Substitutions in a minibinder against a Cetobacterium ROK family protein

The target is a ROK family protein from an unclassified Cetobacterium.

Target sequence: ESSVAAEFGHIQIVKNGVQCGCGSKGCYQSYASMTALLRLAEEKIGKKLNGKEIFNEVHKNNIKYKEVVDEWADYFTDGLATLIYIFNPSLIVVGGGVSKQGSFLKEIFQKSLEKKVMKNYLDILEIKMAEMGNDAGMLGASYLLLEKIK

Starting binder sequence: EEIEINNLEELILLIAEIMELAAETEDEEIKEKLEELLEEIVELMREAGIKVLPIQDSDGNFIIAAGAEEPSEELLEEVAELVTELIEELAQ

Structure prediction before any mutation:
Amino acid sequence: ESSVAAEFGHIQIVKNGVQCGCGSKGCYQSYASMTALLRLAEEKIGKKLNGKEIFNEVHKNNIKYKEVVDEWADYFTDGLATLIYIFNPSLIVVGGGVSKQGSFLKEIFQKSLEKKVMKNYLDILEIKMAEMGNDAGMLGASYLLLEKIK
Amino acid sequence: EEIEINNLEELILLIAEIMELAAETEDEEIKEKLEELLEEIVELMREAGIKVLPIQDSDGNFIIAAGAEEPSEELLEEVAELVTELIEELAQ
């Protein structure tokens, strides 16, 4: 095995759900990915949107857009809840495009998990959203790598 | 400057930041080197008994779950050395 990352995206969370390119239906990533968020927003709002546009409207308190993000986040935290019960982690770091909404999404995820996960598992858990680039909280090692790559 | 990684949280954040760098770079050689660095770090952690599970989707989003076991100073120094070696390699 040469891959660092596990294939969590193909765990089935919706029986007879959306067709996935892997050949199965209802895979986690079909509901919880950034692509899935964009699809859901197009369905509910009626137009093609990117992540920036969606979250800009959420920050303007557009209720339709907030409902889309809440629905998507519910699927996202189904995966987190499963991971929490299997792994019993003390730390979860979320990264990539999703993490760009920082503390806003963290709060949504935390509230959703409170309804899904037993308190003793959440009591030991810290959720962090990864930040990269010129963030002062970024590790010096990562910052030095970034400098050399650019 | 000296590379310093002080605890489990910083080690996991380092992994996350390297994953983001690898996803964003368009230089395939640098991407491969970053992925190799990630593999080495995760392997060292697992050999030391530290529970870590990186999860990535096809869109480049990721989740890293980690247990509560704190790495030894020796492990943290080994990781810092690996990062230093890559930085020096990229500097030429």

All structures and effects on binding are computed, with a model's score standing in for measurement.

The first candidate makes two substitutions in the binder, E20N in helix 1 and A65I in strand 2. E20 hydrogen-bonds to the backbone of target G96 and rests on M132, while A65 lies against target L83 and F87. Predicted affinity is lower, so the starting design remains the parent sequence, on which the next candidate is built. N20 keeps the hydrogen bond but loses M132, and I65 trades F87 for P89. Either reduced reach at position 20 or added bulk at 65 could be responsible.

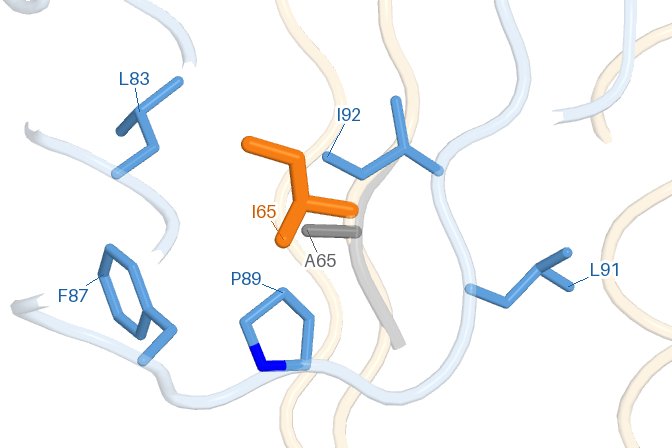
A65I near target L83, F87 and P89, with the old side chain in gray, the new one in orange and target residues in blue. Throughout, dashed lines are the polar contacts of just the one model drawn; only those that persist from model to model count as bonds in the text.

The second candidate combines D57T, N61W and L86I. D57 in strand 1 grazes target Q29 and S33, N61 in strand 2 hydrogen-bonds to the target backbone at G97 and V98, and L86 in helix 3 contacts target L145. It is inferior by the score. T57 reaches target A32 and I86 recedes from L145. W61 covers target V93, G95, A130 and M132, but this nonpolar contact may not repay the lost bonds to G97 and V98.

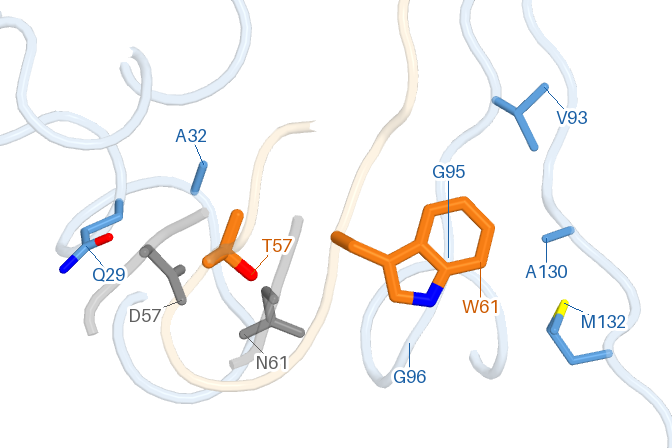
N61W and D57T with target Q29, A32, V93, G95 and M132.

Next come L37H, P54A and D57A. L37 in helix 2 and D57 only brush the target, whereas P54 in strand 1 sits against target V4 and A5 and pairs its backbone with A6. Predicted affinity is essentially unchanged, and the parent sequence is kept. None of the new residues makes firm contact, which suggests that the proline's interactions are dispensable.

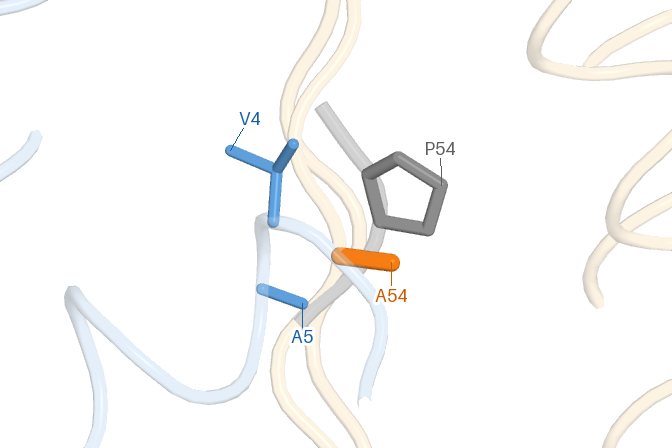
P54A beside target V4 and A5.

The fourth candidate carries I63V and V83Y. I63 in strand 2 meets target F76 and L80, and V83 in helix 3 meets target L145. The score does not separate it from the parent sequence. The smaller V63 retains only L80, and Y83 lies on target A141, so modest repacking appears to be tolerated.

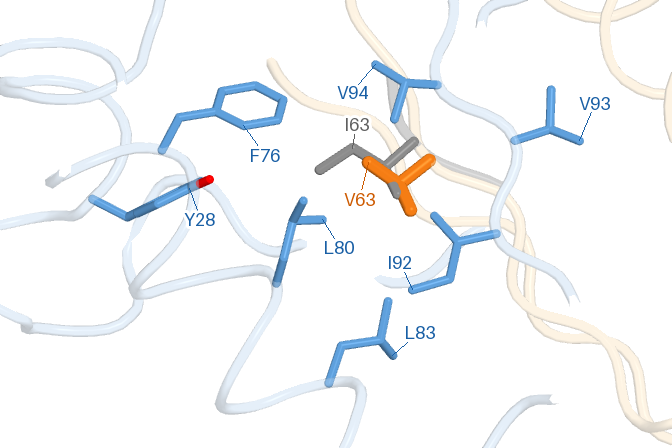
I63V among target Y28, F76, L80 and L83.

L21Q, L53F and I55R alter three hydrophobic residues. L21 in helix 1 contacts target M132, L146 and I149; in strand 1, L53 contacts target F87, and I55 target F8 and L83. Predicted affinity is far lower. F53 stays on F87, but Q21 loses M132 and R55 loses L83. Placing an amide and a charge against nonpolar surfaces is a likely cause, since both give up favorable contact with water, although their effects cannot be separated.

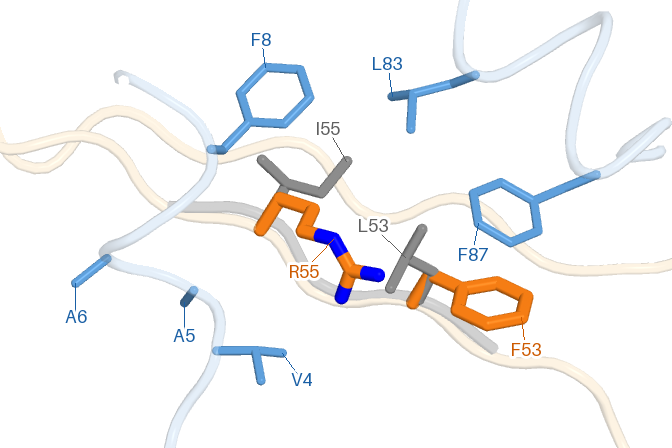
I55R and L53F with target F8, L83 and F87.

The sixth candidate changes helix 1 through I12R, A16V and E24D. I12 lies on target L91 and V93, A16 skims target V93 and A130, and E24 rests on target M132. By the score, the result is inferior. R12 hydrogen-bonds to target S90 and keeps L91 but leaves V93, which V16 now contacts, and D24 hardly reaches M132. Binder L13 also loses V93, suggesting a poorer fit of the helix on this hydrophobic target strand.

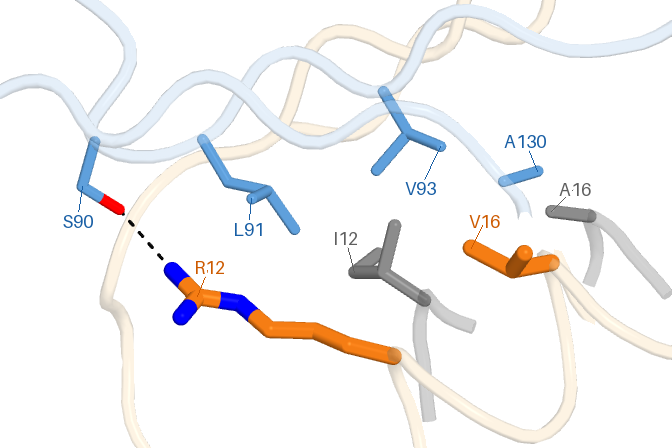
I12R and A16V with target S90, L91, V93 and A130.

The seventh candidate pairs L21I with A68P. L21 spans target M132, L146 and I149, while A68, in the loop after strand 2, lightly touches target S90. Predicted affinity is higher, and this candidate becomes the parent sequence. I21 keeps only L146, and P68 merely grazes target N88 and S90, so the contacts do not explain the gain. Proline may stiffen the loop, or isoleucine may seat the helix differently.

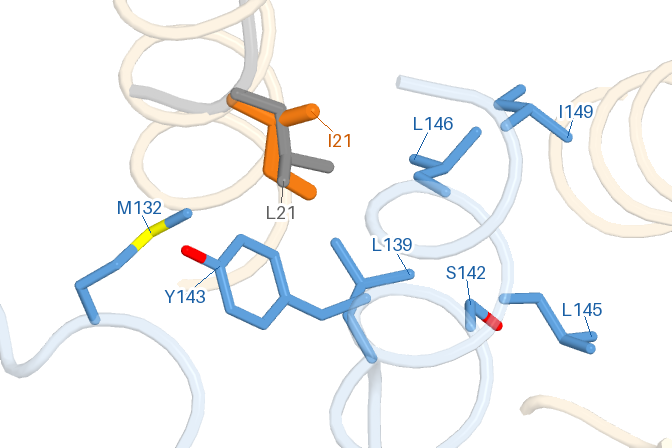
L21I with target M132, Y143, L146 and I149.

I30L, D57S and I64M are made on this new parent sequence. I30 in helix 2 contacts target I149, D57 now rests on target Q29, and I64 in strand 2 pairs its backbone with target V93. The candidate is far inferior by the score. L30 and M64 preserve their contacts and S57 loosens from Q29, which hardly accounts for so large a loss. One possibility is that β-branched isoleucine supports the pairing strand better than flexible methionine does.

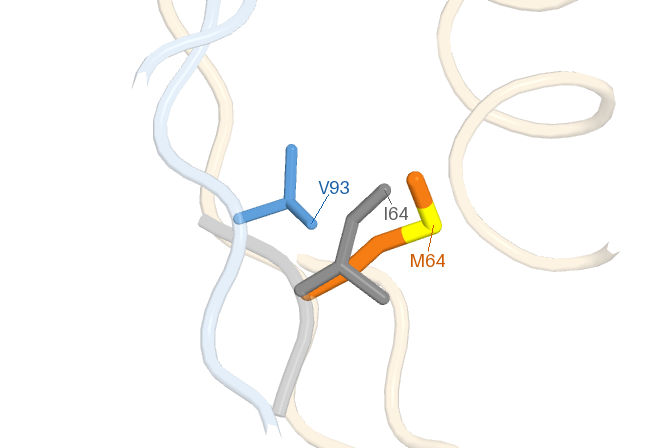
I64M beside target V93.

The ninth candidate introduces L14T in helix 1, where leucine contacts target L139, and A91L in helix 3, where alanine has no stable contact in the parent sequence. Predicted affinity stays level, and neither is retained. T14 largely withdraws from L139, while binder L91 meets target L145 and hydrogen-bonds through its backbone to target K148. The changes may offset each other, or both may matter little.

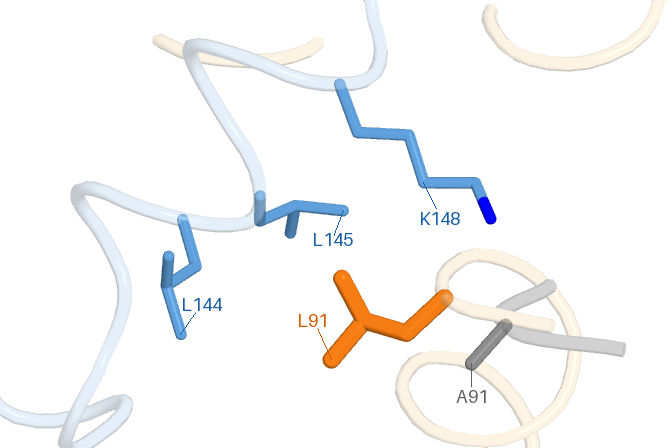
A91L near target L144, L145 and K148.

A16F, E20D and D57A follow. A16 sits just within reach of target V93 and A130, E20 lies on target M132, and D57 on target Q29. Predicted affinity is much lower. F16 presses against target G95 and A130, D20 nearly loses M132, and A57 makes no lasting contact. Binder F62 also loses its packing against G95. Because D57A was tolerated in the third candidate, crowding by the ring or shortening at position 20 is the likelier cause.

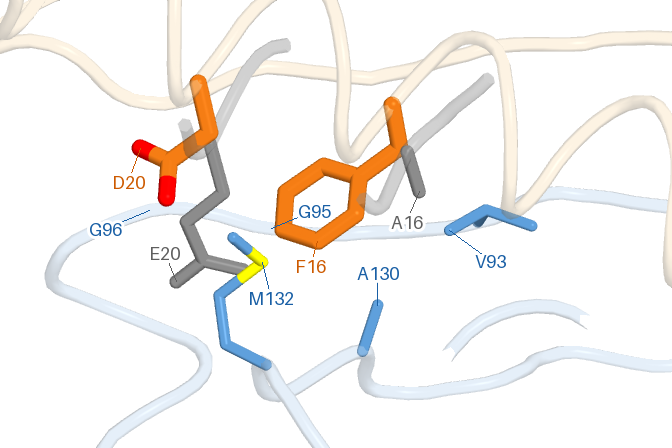
A16F and E20D with target V93, G95, A130 and M132.

The eleventh candidate contains I55A, N61Q and I87L. I55 contacts target A5, F8 and L83, N61 bonds to the target backbone at G97 and V98, and I87 in helix 3 has no consistent partner. It is comparable to the parent sequence by the score and is set aside. A55 touches target A6 and F8, Q61 bonds to the backbone of target A32 and meets F76 and V98, and L87 reaches target S142. Position 55 seems to accept a small nonpolar residue, although the other new contacts may compensate.

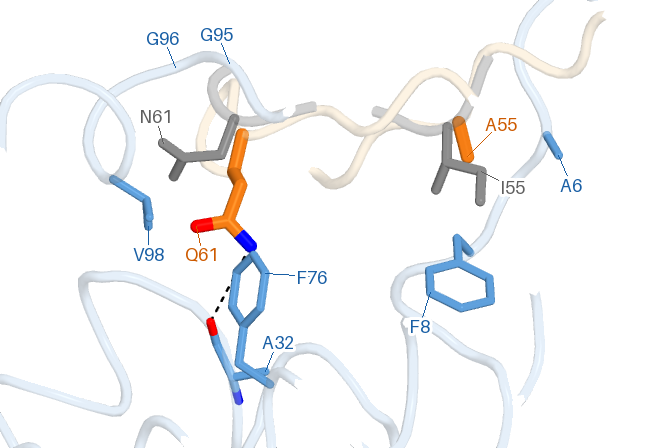
N61Q and I55A with target A6, F8, A32, F76 and V98.

The twelfth candidate joins E2R, at an N-terminal residue with no stable contact, to N61D, which replaces the amide bonded to target G97 and V98. There is no appreciable change in predicted affinity, and the parent sequence stands. R2 stays free, while D61 hydrogen-bonds to the target backbone at M34 and G97. A carboxylate can accept bonds from backbone NH groups, which probably lets it stand in for asparagine.

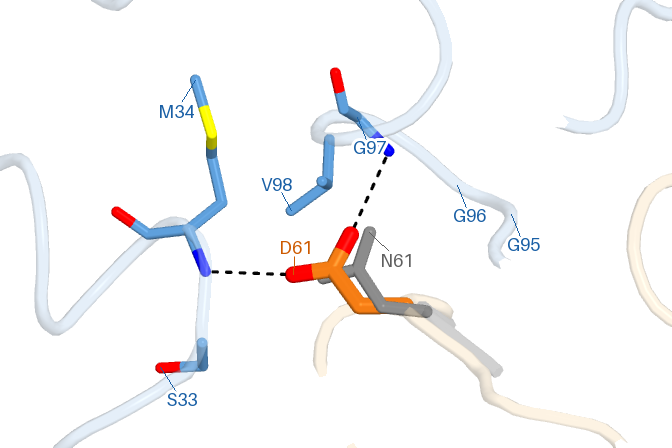
N61D with target M34, G97 and V98.

The thirteenth candidate combines L14T, D57F and N61D. L14 contacts target L139, D57 contacts target Q29, and N61 bonds to target G97 and V98. It is superior by the score, and all three substitutions enter the parent sequence. F57 nestles among target G9, Y28, Q29, A32 and S33, and neighboring binder S58 gains hydrogen bonds to Q29. D61 bonds to the target backbone at M34, G97 and V98, while T14 only skims L139. L14T and N61D each appeared in a neutral candidate, so the ring filling a site that aspartate left open is the likeliest explanation, though a joint effect is possible.

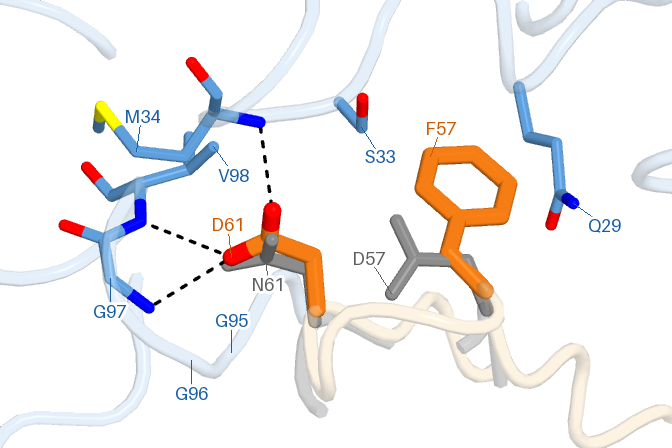
N61D and D57F with target Q29, S33, M34, G97 and V98.

E20M, I30A and D59E come next. E20 engages target G96 and M132, I30 grazes target I149, and D59, in the loop between the strands, hydrogen-bonds to target M34 and T35. Predicted affinity is about the same, so none is adopted. M20 gives up the G96 bond but lies on target A130 and M132, A30 contacts I149, and E59 holds only T35. Given the losses in candidates with N20 and D20, length may matter more than charge at position 20.

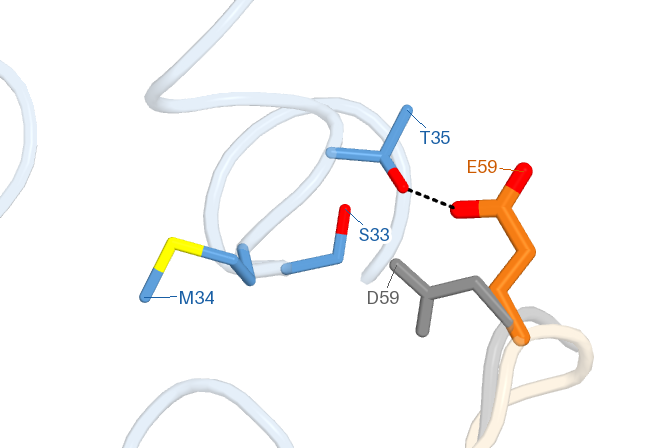
D59E beside target S33, M34 and T35.

The fifteenth candidate carries I30P and K51L. I30 is in marginal contact with target I149, and K51, in the loop before strand 1, lies on target F87 and hydrogen-bonds to its backbone. The score places it on a par with the parent sequence, which is kept. P30 meets I149, and L51 contacts target F87 and P89. Added nonpolar contact plausibly makes up for the missing hydrogen bond.

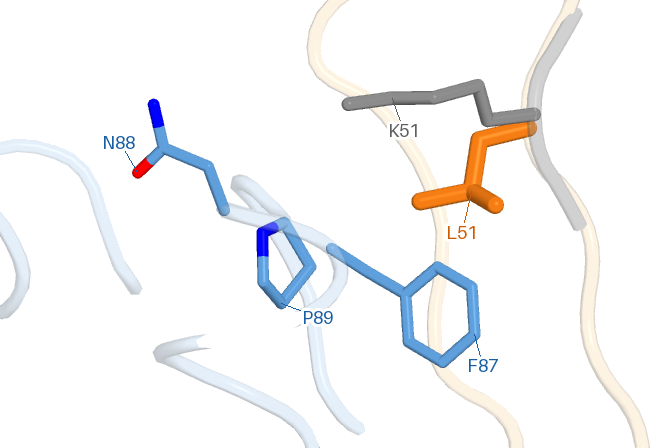
K51L with target F87, N88 and P89.

E2R and K31R alter residues at the N terminus and in helix 2. E2 brushes target M138, and K31 has no lasting target contact. Predicted affinity holds steady, and the parent sequence is unchanged. Neither arginine engages the target, as expected if both face solvent.

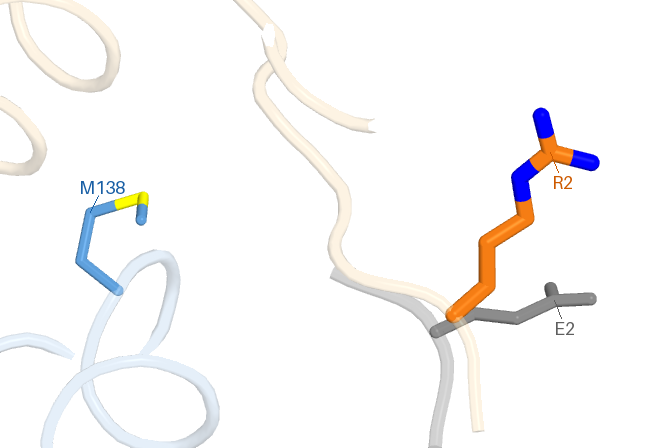
E2R with target M138.

The seventeenth candidate pairs E32R, at a helix 2 residue without a stable target partner, with K51R, at the lysine that rests on and bonds to target F87. It is roughly equivalent by the score and is not carried forward. R32 remains unengaged, and R51 reproduces both interactions, presumably because arginine also offers a long aliphatic stem ending in hydrogen-bond donors.

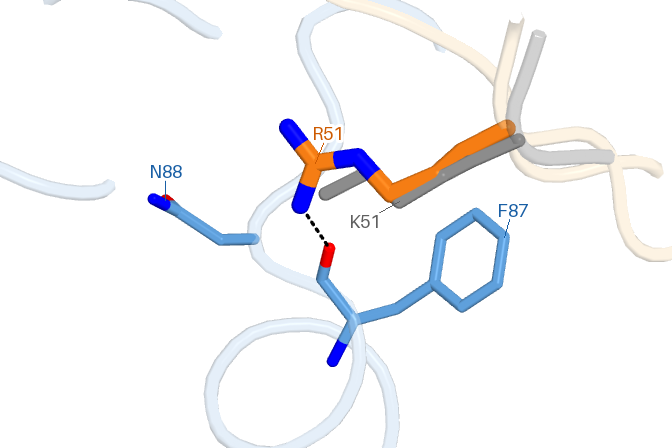
K51R beside target F87 and N88.

The eighteenth candidate makes F57D, D59E and P68A. F57 occupies the site formed by target G9, Y28, Q29, A32 and S33, D59 bonds to target M34 and T35, and P68 skims target N88 and S90. Predicted affinity is lower. D57 only grazes Q29 and S33, and binder S58 loses its bonds to Q29, while E59 still bonds to T35 and A68 remains peripheral. Since D59E was tolerated earlier, removal of the ring is the probable cause, although loss of the proline may contribute.

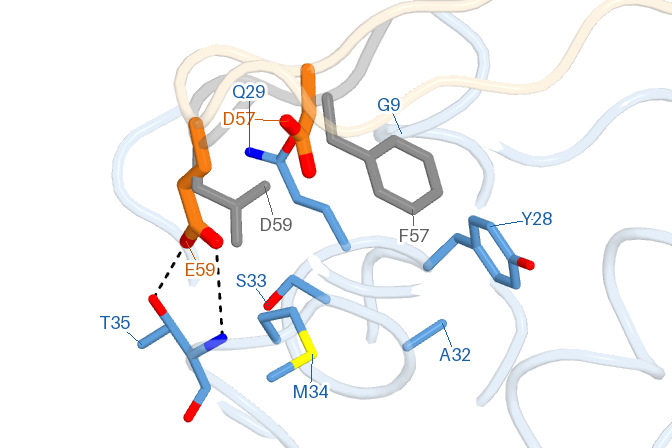
F57D and D59E with target G9, Y28, Q29, A32, S33 and T35.

The best design overall is the thirteenth candidate, which carries L14T, L21I, D57F, N61D and A68P and has higher predicted affinity than the starting binder.

Final binder sequence: EEIEINNLEELILTIAEIMEIAAETEDEEIKEKLEELLEEIVELMREAGIKVLPIQFSDGDFIIAAGPEEPSEELLEEVAELVTELIEELAQ

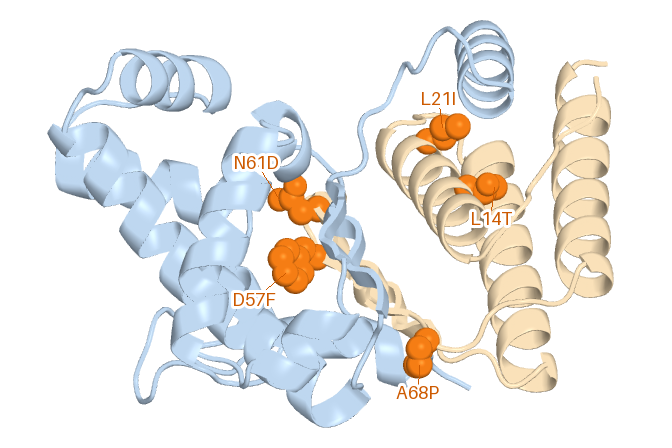
The final complex, with the target in pale blue, the binder in pale orange and side chains that differ from the start as orange spheres.

For this target, the predictions favor a binder whose strand 2 pairs, through the backbones of F62, I64 and A66, with the target strand from S90 to G95. Hydrophobic side chains flank this pairing: binder L53, I55, I63 and A65 cover target F8, F76, L80, L83 and F87, while binder I12 and L13 cover target L91 and V93. They also favor an aromatic ring at binder position 57 against target Y28, Q29 and A32, and hydrogen-bond acceptors at 59 and 61 for target M34, T35, G97 and V98. Helix 1 fares best with a side chain at 20 long enough to reach target M132 and a nonpolar one at 21, where isoleucine is favored in combination with proline at 68. Binder positions 2, 31, 32 and 51 appear permissive.

Because substitutions were tested in groups, what to avoid is an inference. The predictions disfavor candidates with polar or charged residues at binder positions 12, 21 and 55, larger residues at 16 and 65, shorter ones at 20, tryptophan at 61 or methionine at 64.